# Mutating a minibinder against thioredoxin

The target is bacterial thioredoxin.

Target sequence: MMSTFIETEDTKFAENIKKDTGLALVLFKSEWCPSCKRLWPVAEKISNDYKNKVNFFWTDASKNLKIATEYGVLAIPTLILFKGGIEKARNIGYLTENDLRAFIDKNA

Starting binder sequence: SEADKRRRRRLVRILERAAEELEEALDQGDLDEAAEALSRYIFTHAELAEALAQAMDEDEEVREDARRLARRLARIARRMRRLVRRLRRQLRQ

The two are predicted to dock like this:
Amino acid sequence: MMSTFIETEDTKFAENIKKDTGLALVLFKSEWCPSCKRLWPVAEKISNDYKNKVNFFWTDASKNLKIATEYGVLAIPTLILFKGGIEKARNIGYLTENDLRAFIDKNA
Amino acid sequence: SEADKRRRRRLVRILERAAEELEEALDQGDLDEAAEALSRYIFTHAELAEALAQAMDEDEEVREDARRLARRLARIARRMRRLVRRLRRQLRQ
């Protein structure tokens, strides 16, 4: 199963997220974050299940501080769902598979 | 353990210092230093959040200590949210 997550960064965010007219889910994480490591396989599975409905992105919040500052991301992992480039919902912290599905379904 | 307790307290102090450093950097208009402080906060917050979650699986004394630190963390987080709004404004100038 291949991951459908695409890395975004400070210089690519506007093109990746702001110009998208559909749904985009952005995972804010970092390499040394244990709960991010636990979330990643859950997020990968969900990304494949939703690949035709949601575009999935990730970014390192400690290295992409313009995005982190713009959206006030102070904790990782954080998931933000965008619709048409506008933030619709966010979740801070770890989510189970069922909770992540509910998060997307409720806000899509 | 006592080592885990000392580590959680140290992580809280690091977060408090990161907030102080961010505020000082913003007062001086030093955006590079502000970025460094914010990065340290985000990384250290992740470590503390994990340590507090692990503490909640322990005995009542450990859980109560973790709750006290979580309340301190909440105060630091409120300060950080205000400081990030300042940083956002400076980045937009």

All structures and binding changes described here are computed predictions, not laboratory observations.

Design 1. The mutation p.Arg88Lys alters a residue in binder helix 3 that rests against target Thr69 and Glu70. In the model, it appears to be neutral. Lys88 gives up Thr69 but stays against Glu70 and hydrogen bonds to its backbone, so one long, positive side chain probably substitutes for another. The starting binder remains the incumbent, the best design so far and the basis for the next.

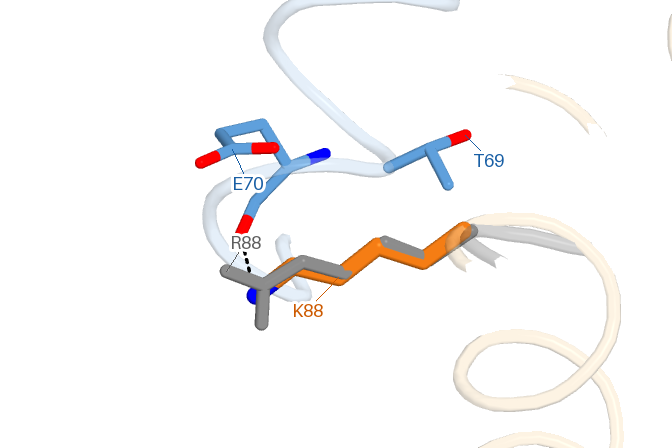
Close-up of p.Arg88Lys with target Thr69 and Glu70, showing the old side chain in gray, the new one in orange and target residues in blue. In every panel, a dashed line is a polar contact in that particular model; the description keeps to bonds found in a majority of the models.

Design 2. In binder helix 2, p.His45Met replaces a ring that lies against target Ala75. The predicted outcome is a less stable complex, so His45 stays. Methionine still reaches Ala75, while binder Ile42 loses touch with target Ala61. A flexible chain may fit here less well than the flat, polar ring.

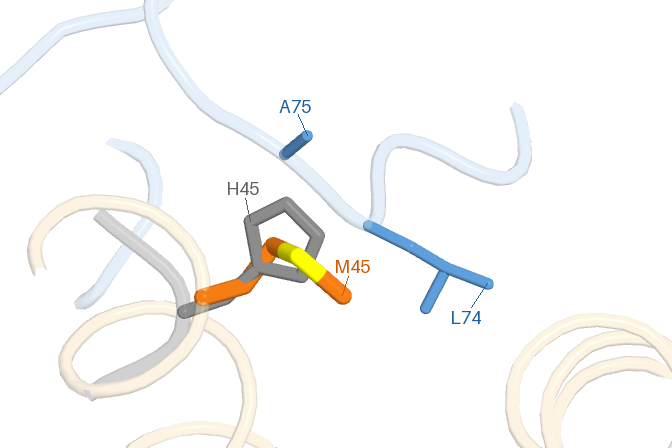
Close-up of p.His45Met with target Leu74 and Ala75.

Design 3. The mutation p.Gln54Glu adds a negative charge at a helix 2 position with no lasting target contact. Predicted binding is on par with that of the incumbent, which is retained. Glu54 does not engage the target either, which probably explains the indifference.

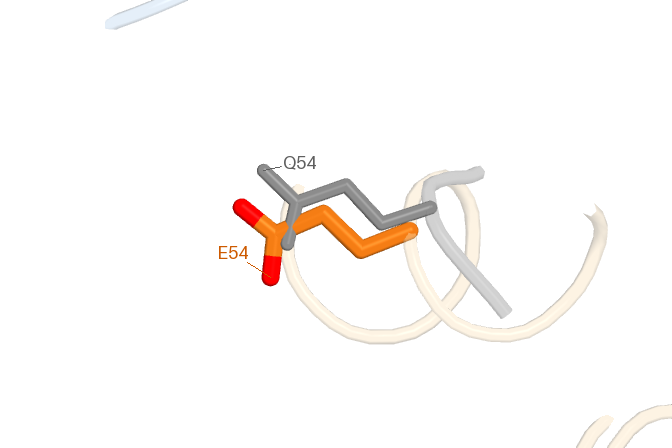
Close-up of p.Gln54Glu, with no target residue near enough to draw.

Design 4. Next comes p.Ser39Glu + p.Ala46Ser + p.Leu91Gly. In helix 2, Ser39 hydrogen bonds to the backbone of target Ser62, and Ala46 nestles against target Cys33 and Ile76. In helix 3, Leu91 meets target Thr69. This sequence is predicted to bind more loosely and is dropped. Glu39 touches Ser62 without the hydrogen bond, Ser46 only grazes target Cys33, Pro34 and Ile76, and Gly91 loses contact. Binder Ile42 also leaves target Ala61. Each mutation gives something up, so none can be singled out.

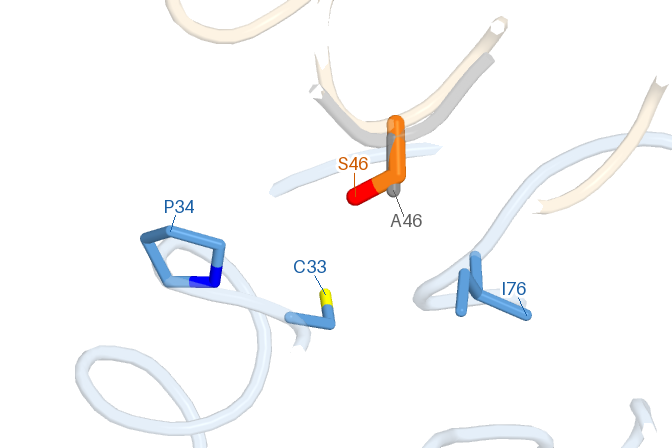
Close-up of p.Ala46Ser with target Cys33, Pro34 and Ile76.

Design 5. The pair p.Arg17Glu + p.Glu47Gln changes residues in helices 1 and 2, neither in sustained contact with the target. The computed interface is likely better than the incumbent's, and both mutations carry forward. Neither new side chain settles on the target, so contacts do not explain the gain.

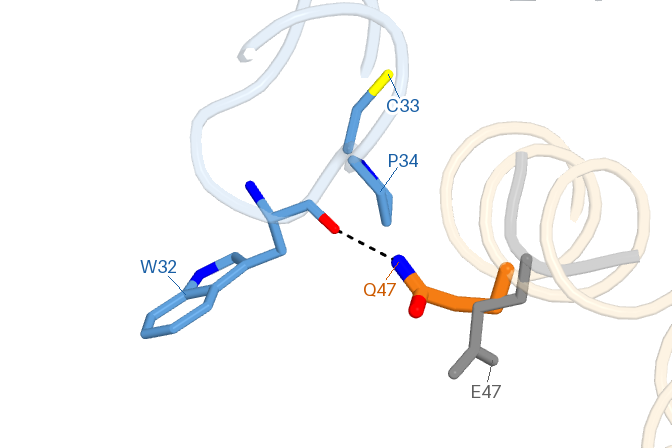
Close-up of p.Glu47Gln with target Trp32, Cys33 and Pro34.

Design 6. With p.Gln47Asn, the newly installed glutamine, which has no regular partner on the target, is shortened by one carbon. Predicted binding holds steady, and Gln47 stays. Asparagine finds no partner either, suggesting that the length of this amide matters little.

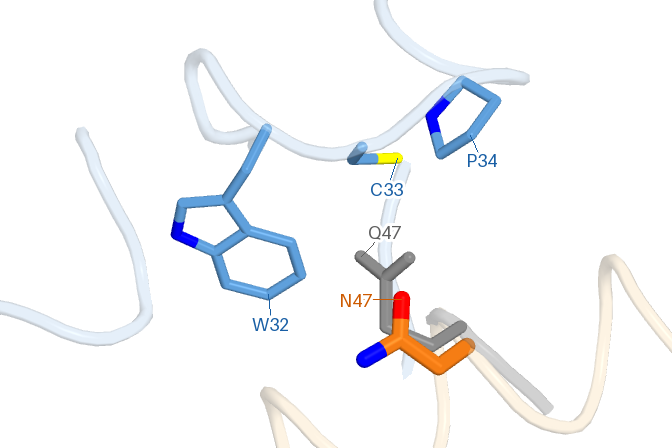
Close-up of p.Gln47Asn with target Trp32, Cys33 and Pro34.

Design 7. The mutation p.Ala46Leu enlarges the helix 2 side chain that sits against target Cys33 and Ile76. In the model, it appears to compromise binding severely, and it is discarded. The binder can no longer be placed reliably on the target. The likely reason is steric: a space that suits a methyl group cannot take leucine without pushing the helix away.

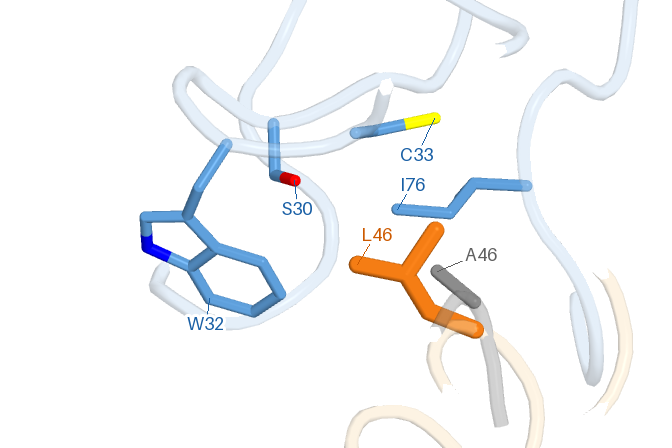
Close-up of p.Ala46Leu with target Ser30, Trp32, Cys33 and Ile76.

Design 8. The set p.Ala35Thr + p.Ser39Thr + p.Val84Phe spans two helices. In helix 2, Ala35 just brushes target Leu65, while Ser39 touches that leucine and bonds to the backbone of target Ser62. In helix 3, Val84 lies against target Thr69 and Leu74. The predicted outcome is a greatly destabilized complex, and the incumbent stands. No dependable bound arrangement emerges. Phenylalanine may crowd the valine's site, or the branched threonines may fit poorly, but these effects cannot be separated.

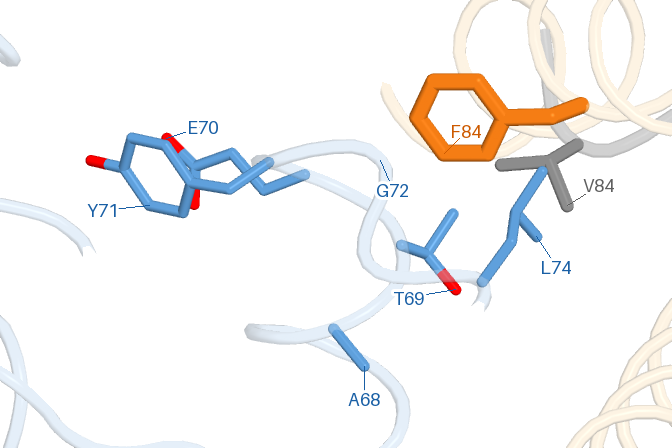
Close-up of p.Val84Phe with target Ala68, Thr69, Glu70, Tyr71, Gly72 and Leu74.

Design 9. In helix 3, p.Leu87Val + p.Arg88Leu replaces a leucine touching target Thr69 and an arginine that, in the incumbent, lies along target Glu70 and bonds to its backbone. Predicted binding is far worse than the incumbent's, so neither mutation is kept. Both new residues touch Thr69, and Leu88 also meets Glu70, but the hydrogen bond is gone. Binder Leu91 leaves Thr69, and binder Arg92 loses its salt bridge to Glu70. Hydrophobic contact seems a poor replacement for these polar links.

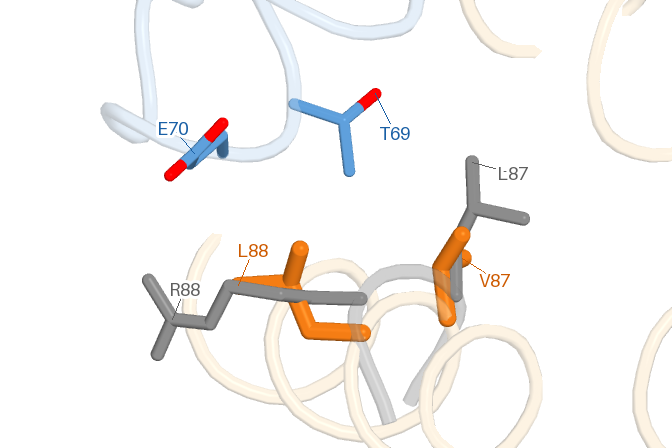
Close-up of p.Leu87Val + p.Arg88Leu with target Thr69 and Glu70.

Design 10. The pair p.Glu50Arg + p.Leu91Met alters a helix 2 glutamate that touches target Pro34 and forms a salt bridge with target Arg38, along with the leucine beside target Thr69. This sequence is predicted to bind far more loosely and is set aside. Arg50 keeps Pro34 but loses the bridge. Met91 reaches target Lys66 as well as Thr69, and binder Val84 slips off target Leu74. Placing a positive charge near Arg38 is a plausible cause, though it is not tested alone.

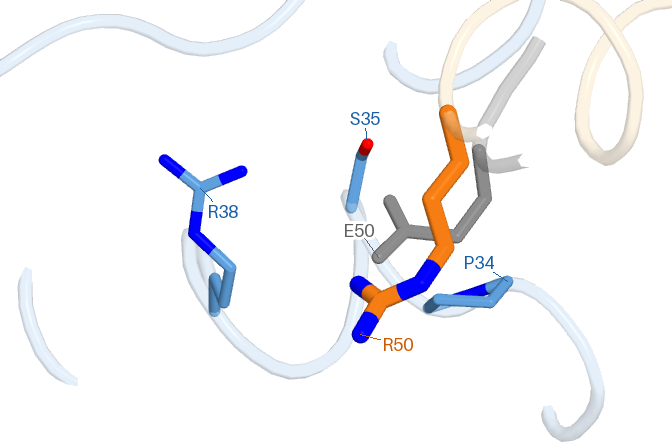
Close-up of p.Glu50Arg with target Pro34, Ser35 and Arg38.

Design 11. All of p.Ser39Thr + p.Tyr41Met + p.Ile42Val falls in helix 2. Ser39 engages target Ser62 and Leu65, Tyr41 leans on target Leu74, and Ile42 covers target Leu74 and Ile76. The computed interface is likely far worse than that of the incumbent, which stays. The binder's placement becomes too uncertain to read contacts. Trimming two side chains may leave the hydrophobic patch around Leu74 poorly covered, although Thr39, shared with design 8, could also be responsible.

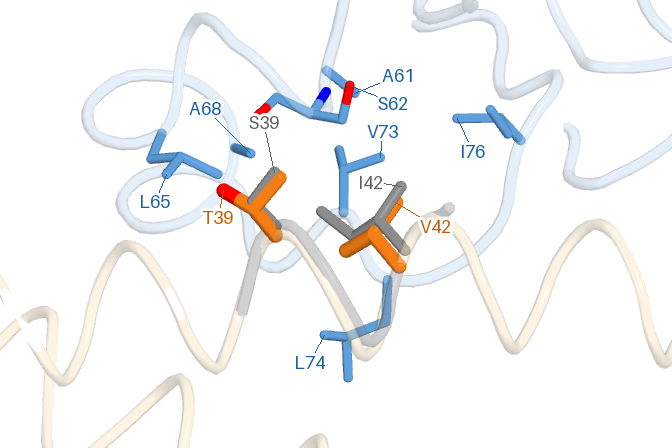
Close-up of p.Ser39Thr + p.Ile42Val, with the variant laid onto the earlier design's pose, among target residues including Ser62, Leu65, Leu74 and Ile76.

Design 12. The pair p.Leu87Gln + p.Arg88Gln revisits the helix 3 residues that meet target Thr69 and Glu70, respectively. Predicted binding is about level, leaving the incumbent in place. Gln87 disengages, Gln88 hydrogen bonds to Glu70, and the binder shifts. Its Leu38 gains target Ala68, Thr69 and Leu74, while its Ser39 loses the bond to target Ser62, its Val84 leaves Leu74 and its Leu91 leaves Thr69. The gains may offset the losses. Unlike design 9, this one also preserves polar links to Glu70.

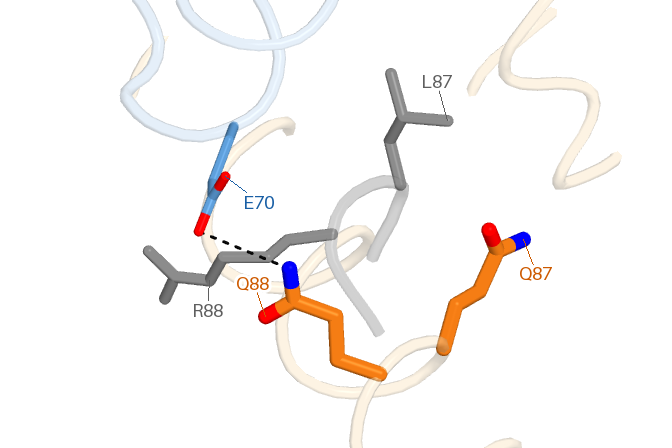
Close-up of p.Leu87Gln + p.Arg88Gln with target Glu70, the old binder laid onto the new pose.

Design 13. The set p.Phe43Tyr + p.Leu87Ile + p.Arg92His changes a helix 2 ring against target Trp32, the leucine on target Thr69 and the helix 3 arginine paired with target Glu70. In the model, it appears to weaken binding greatly, and it is rejected. Tyr43 and Ile87 keep their partners, but His92 hardly reaches Glu70. Binder Arg88 gains Thr69 as binder Leu91 loses it, and binder Ser39 leaves target Leu65. Histidine is shorter than arginine and mostly uncharged, making the lost salt bridge a reasonable suspect, as in design 9.

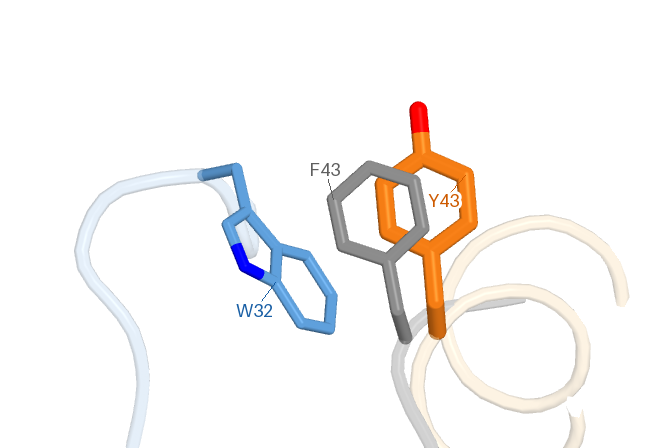
Close-up of p.Phe43Tyr with target Trp32.

Design 14. The mutation p.Ala35Leu enlarges a helix 2 residue that only skims target Leu65. The predicted outcome is a much more stable complex, and this becomes the incumbent. Leu35 now sits firmly against Leu65, probably burying hydrophobic surface that alanine cannot reach. Compare design 7: the same substitution seems to crowd a snug site at position 46 and fill a loose one here.

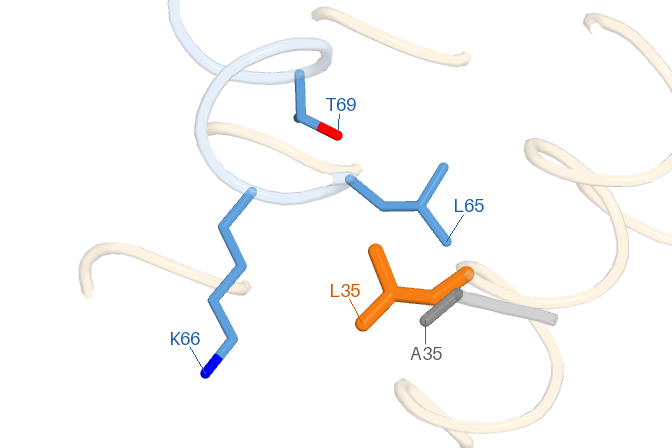
Close-up of p.Ala35Leu with target Leu65, Lys66 and Thr69.

Design 15. Next is p.Arg9Gln + p.Leu35Phe + p.Phe43Asn. Arg9, in helix 1, has no lasting target contact, while Leu35 touches target Leu65 and Phe43 touches target Trp32. Predicted binding is better than the incumbent's, and all three mutations carry forward. Gln9 remains uninvolved, Phe35 spans target Leu65 and Lys66, and Asn43 keeps Trp32 while hydrogen bonding to target Ser30 and Ser62. Binder Ser39 and Ile42 settle against target Ser62 and Ala61, respectively, and binder Ala46 trades target Trp32 for Cys33. Both the broader ring and the new hydrogen bonds may help, but their shares are unknown.

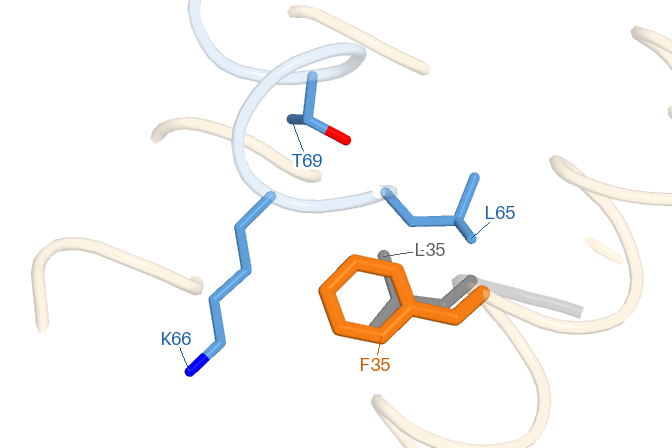
Close-up of p.Leu35Phe with target Leu65, Lys66 and Thr69.

Design 16. The set p.Ile42Ala + p.Glu50Ala + p.Val84Ala shortens three side chains. Ile42 touches target Ala61, Leu74 and Ile76, Glu50 engages target Pro34 and Arg38, and Val84 meets target Thr69 and Leu74. This sequence is predicted to bind much more loosely and is not kept. The model finds no convincing way to seat it. Removing hydrophobic bulk and a salt bridge together probably leaves too little to hold the helices on the target.

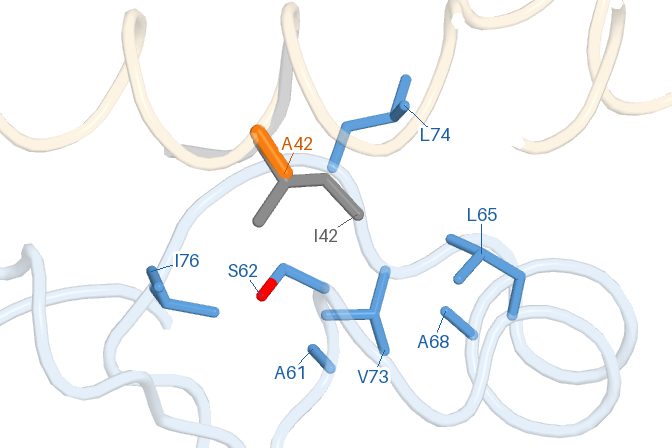
Close-up of p.Ile42Ala, with the variant laid onto the earlier design's pose, among target residues including Ala61, Leu74 and Ile76.

Design 17. The pair p.Phe35Ala + p.Asn43Glu replaces the ring on target Leu65 and Lys66 and the amide that engages target Ser30, Trp32 and Ser62. The computed interface is likely worse than that of the incumbent, which is retained. Ala35 keeps Leu65 but loses Lys66. Glu43 still touches Trp32 and bonds to both serines, yet brings a negative charge close to target Asp60. Reduced packing, charge repulsion or both could account for the decline.

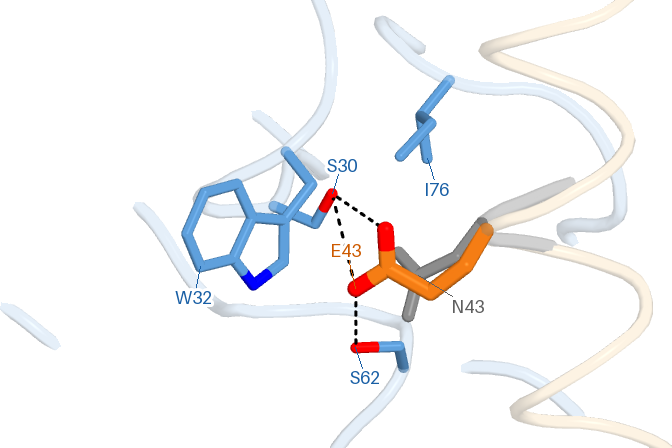
Close-up of p.Asn43Glu with target Ser30, Trp32, Ser62 and Ile76.

The best binder overall is design 15. It carries p.Arg9Gln + p.Arg17Glu + p.Ala35Phe + p.Phe43Asn + p.Glu47Gln and is predicted to bind far better than the start, with a confidently modelled interface.

Final binder sequence: SEADKRRRQRLVRILEEAAEELEEALDQGDLDEAFEALSRYINTHAQLAEALAQAMDEDEEVREDARRLARRLARIARRMRRLVRRLRRQLRQ

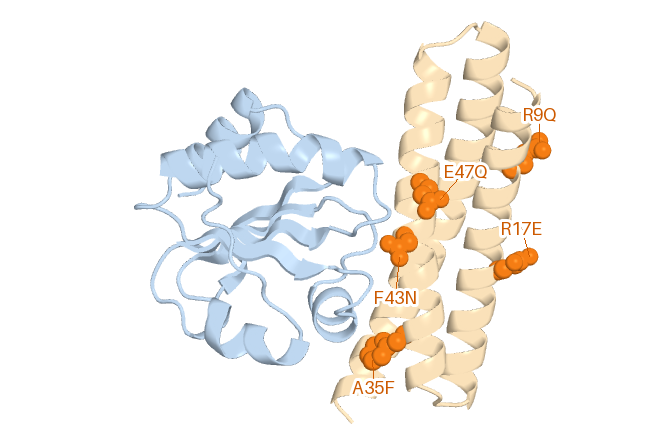
The whole final complex, with the target in pale blue, the binder in pale orange and the side chains that differ from the start as orange spheres.

Against this thioredoxin, the predictions favor an interface carried by binder helices 2 and 3. The clearest preference is for a large hydrophobic residue at position 35, leucine or phenylalanine, against target Leu65. Position 46 favors a small alanine beside target Cys33 and Ile76, and position 45 prefers histidine to methionine at target Ala75. The best design also keeps binder Tyr41, Ile42, Met80 and Val84 gathered around target Leu74.

The polar preferences rest mostly on combined mutations and are less certain. The predictions favor a neutral hydrogen bonder such as asparagine at position 43 for target Ser30 and Ser62, serine at 39 for the Ser62 backbone, glutamate at 50 for target Arg38, and arginine at 92 for target Glu70. Position 88 tolerates arginine, lysine or glutamine, each able to hydrogen bond to Glu70. The predictions disfavor bulk at 46, as well as designs that thin the packing around target Leu74, break either salt bridge or place a negative charge beside target Asp60.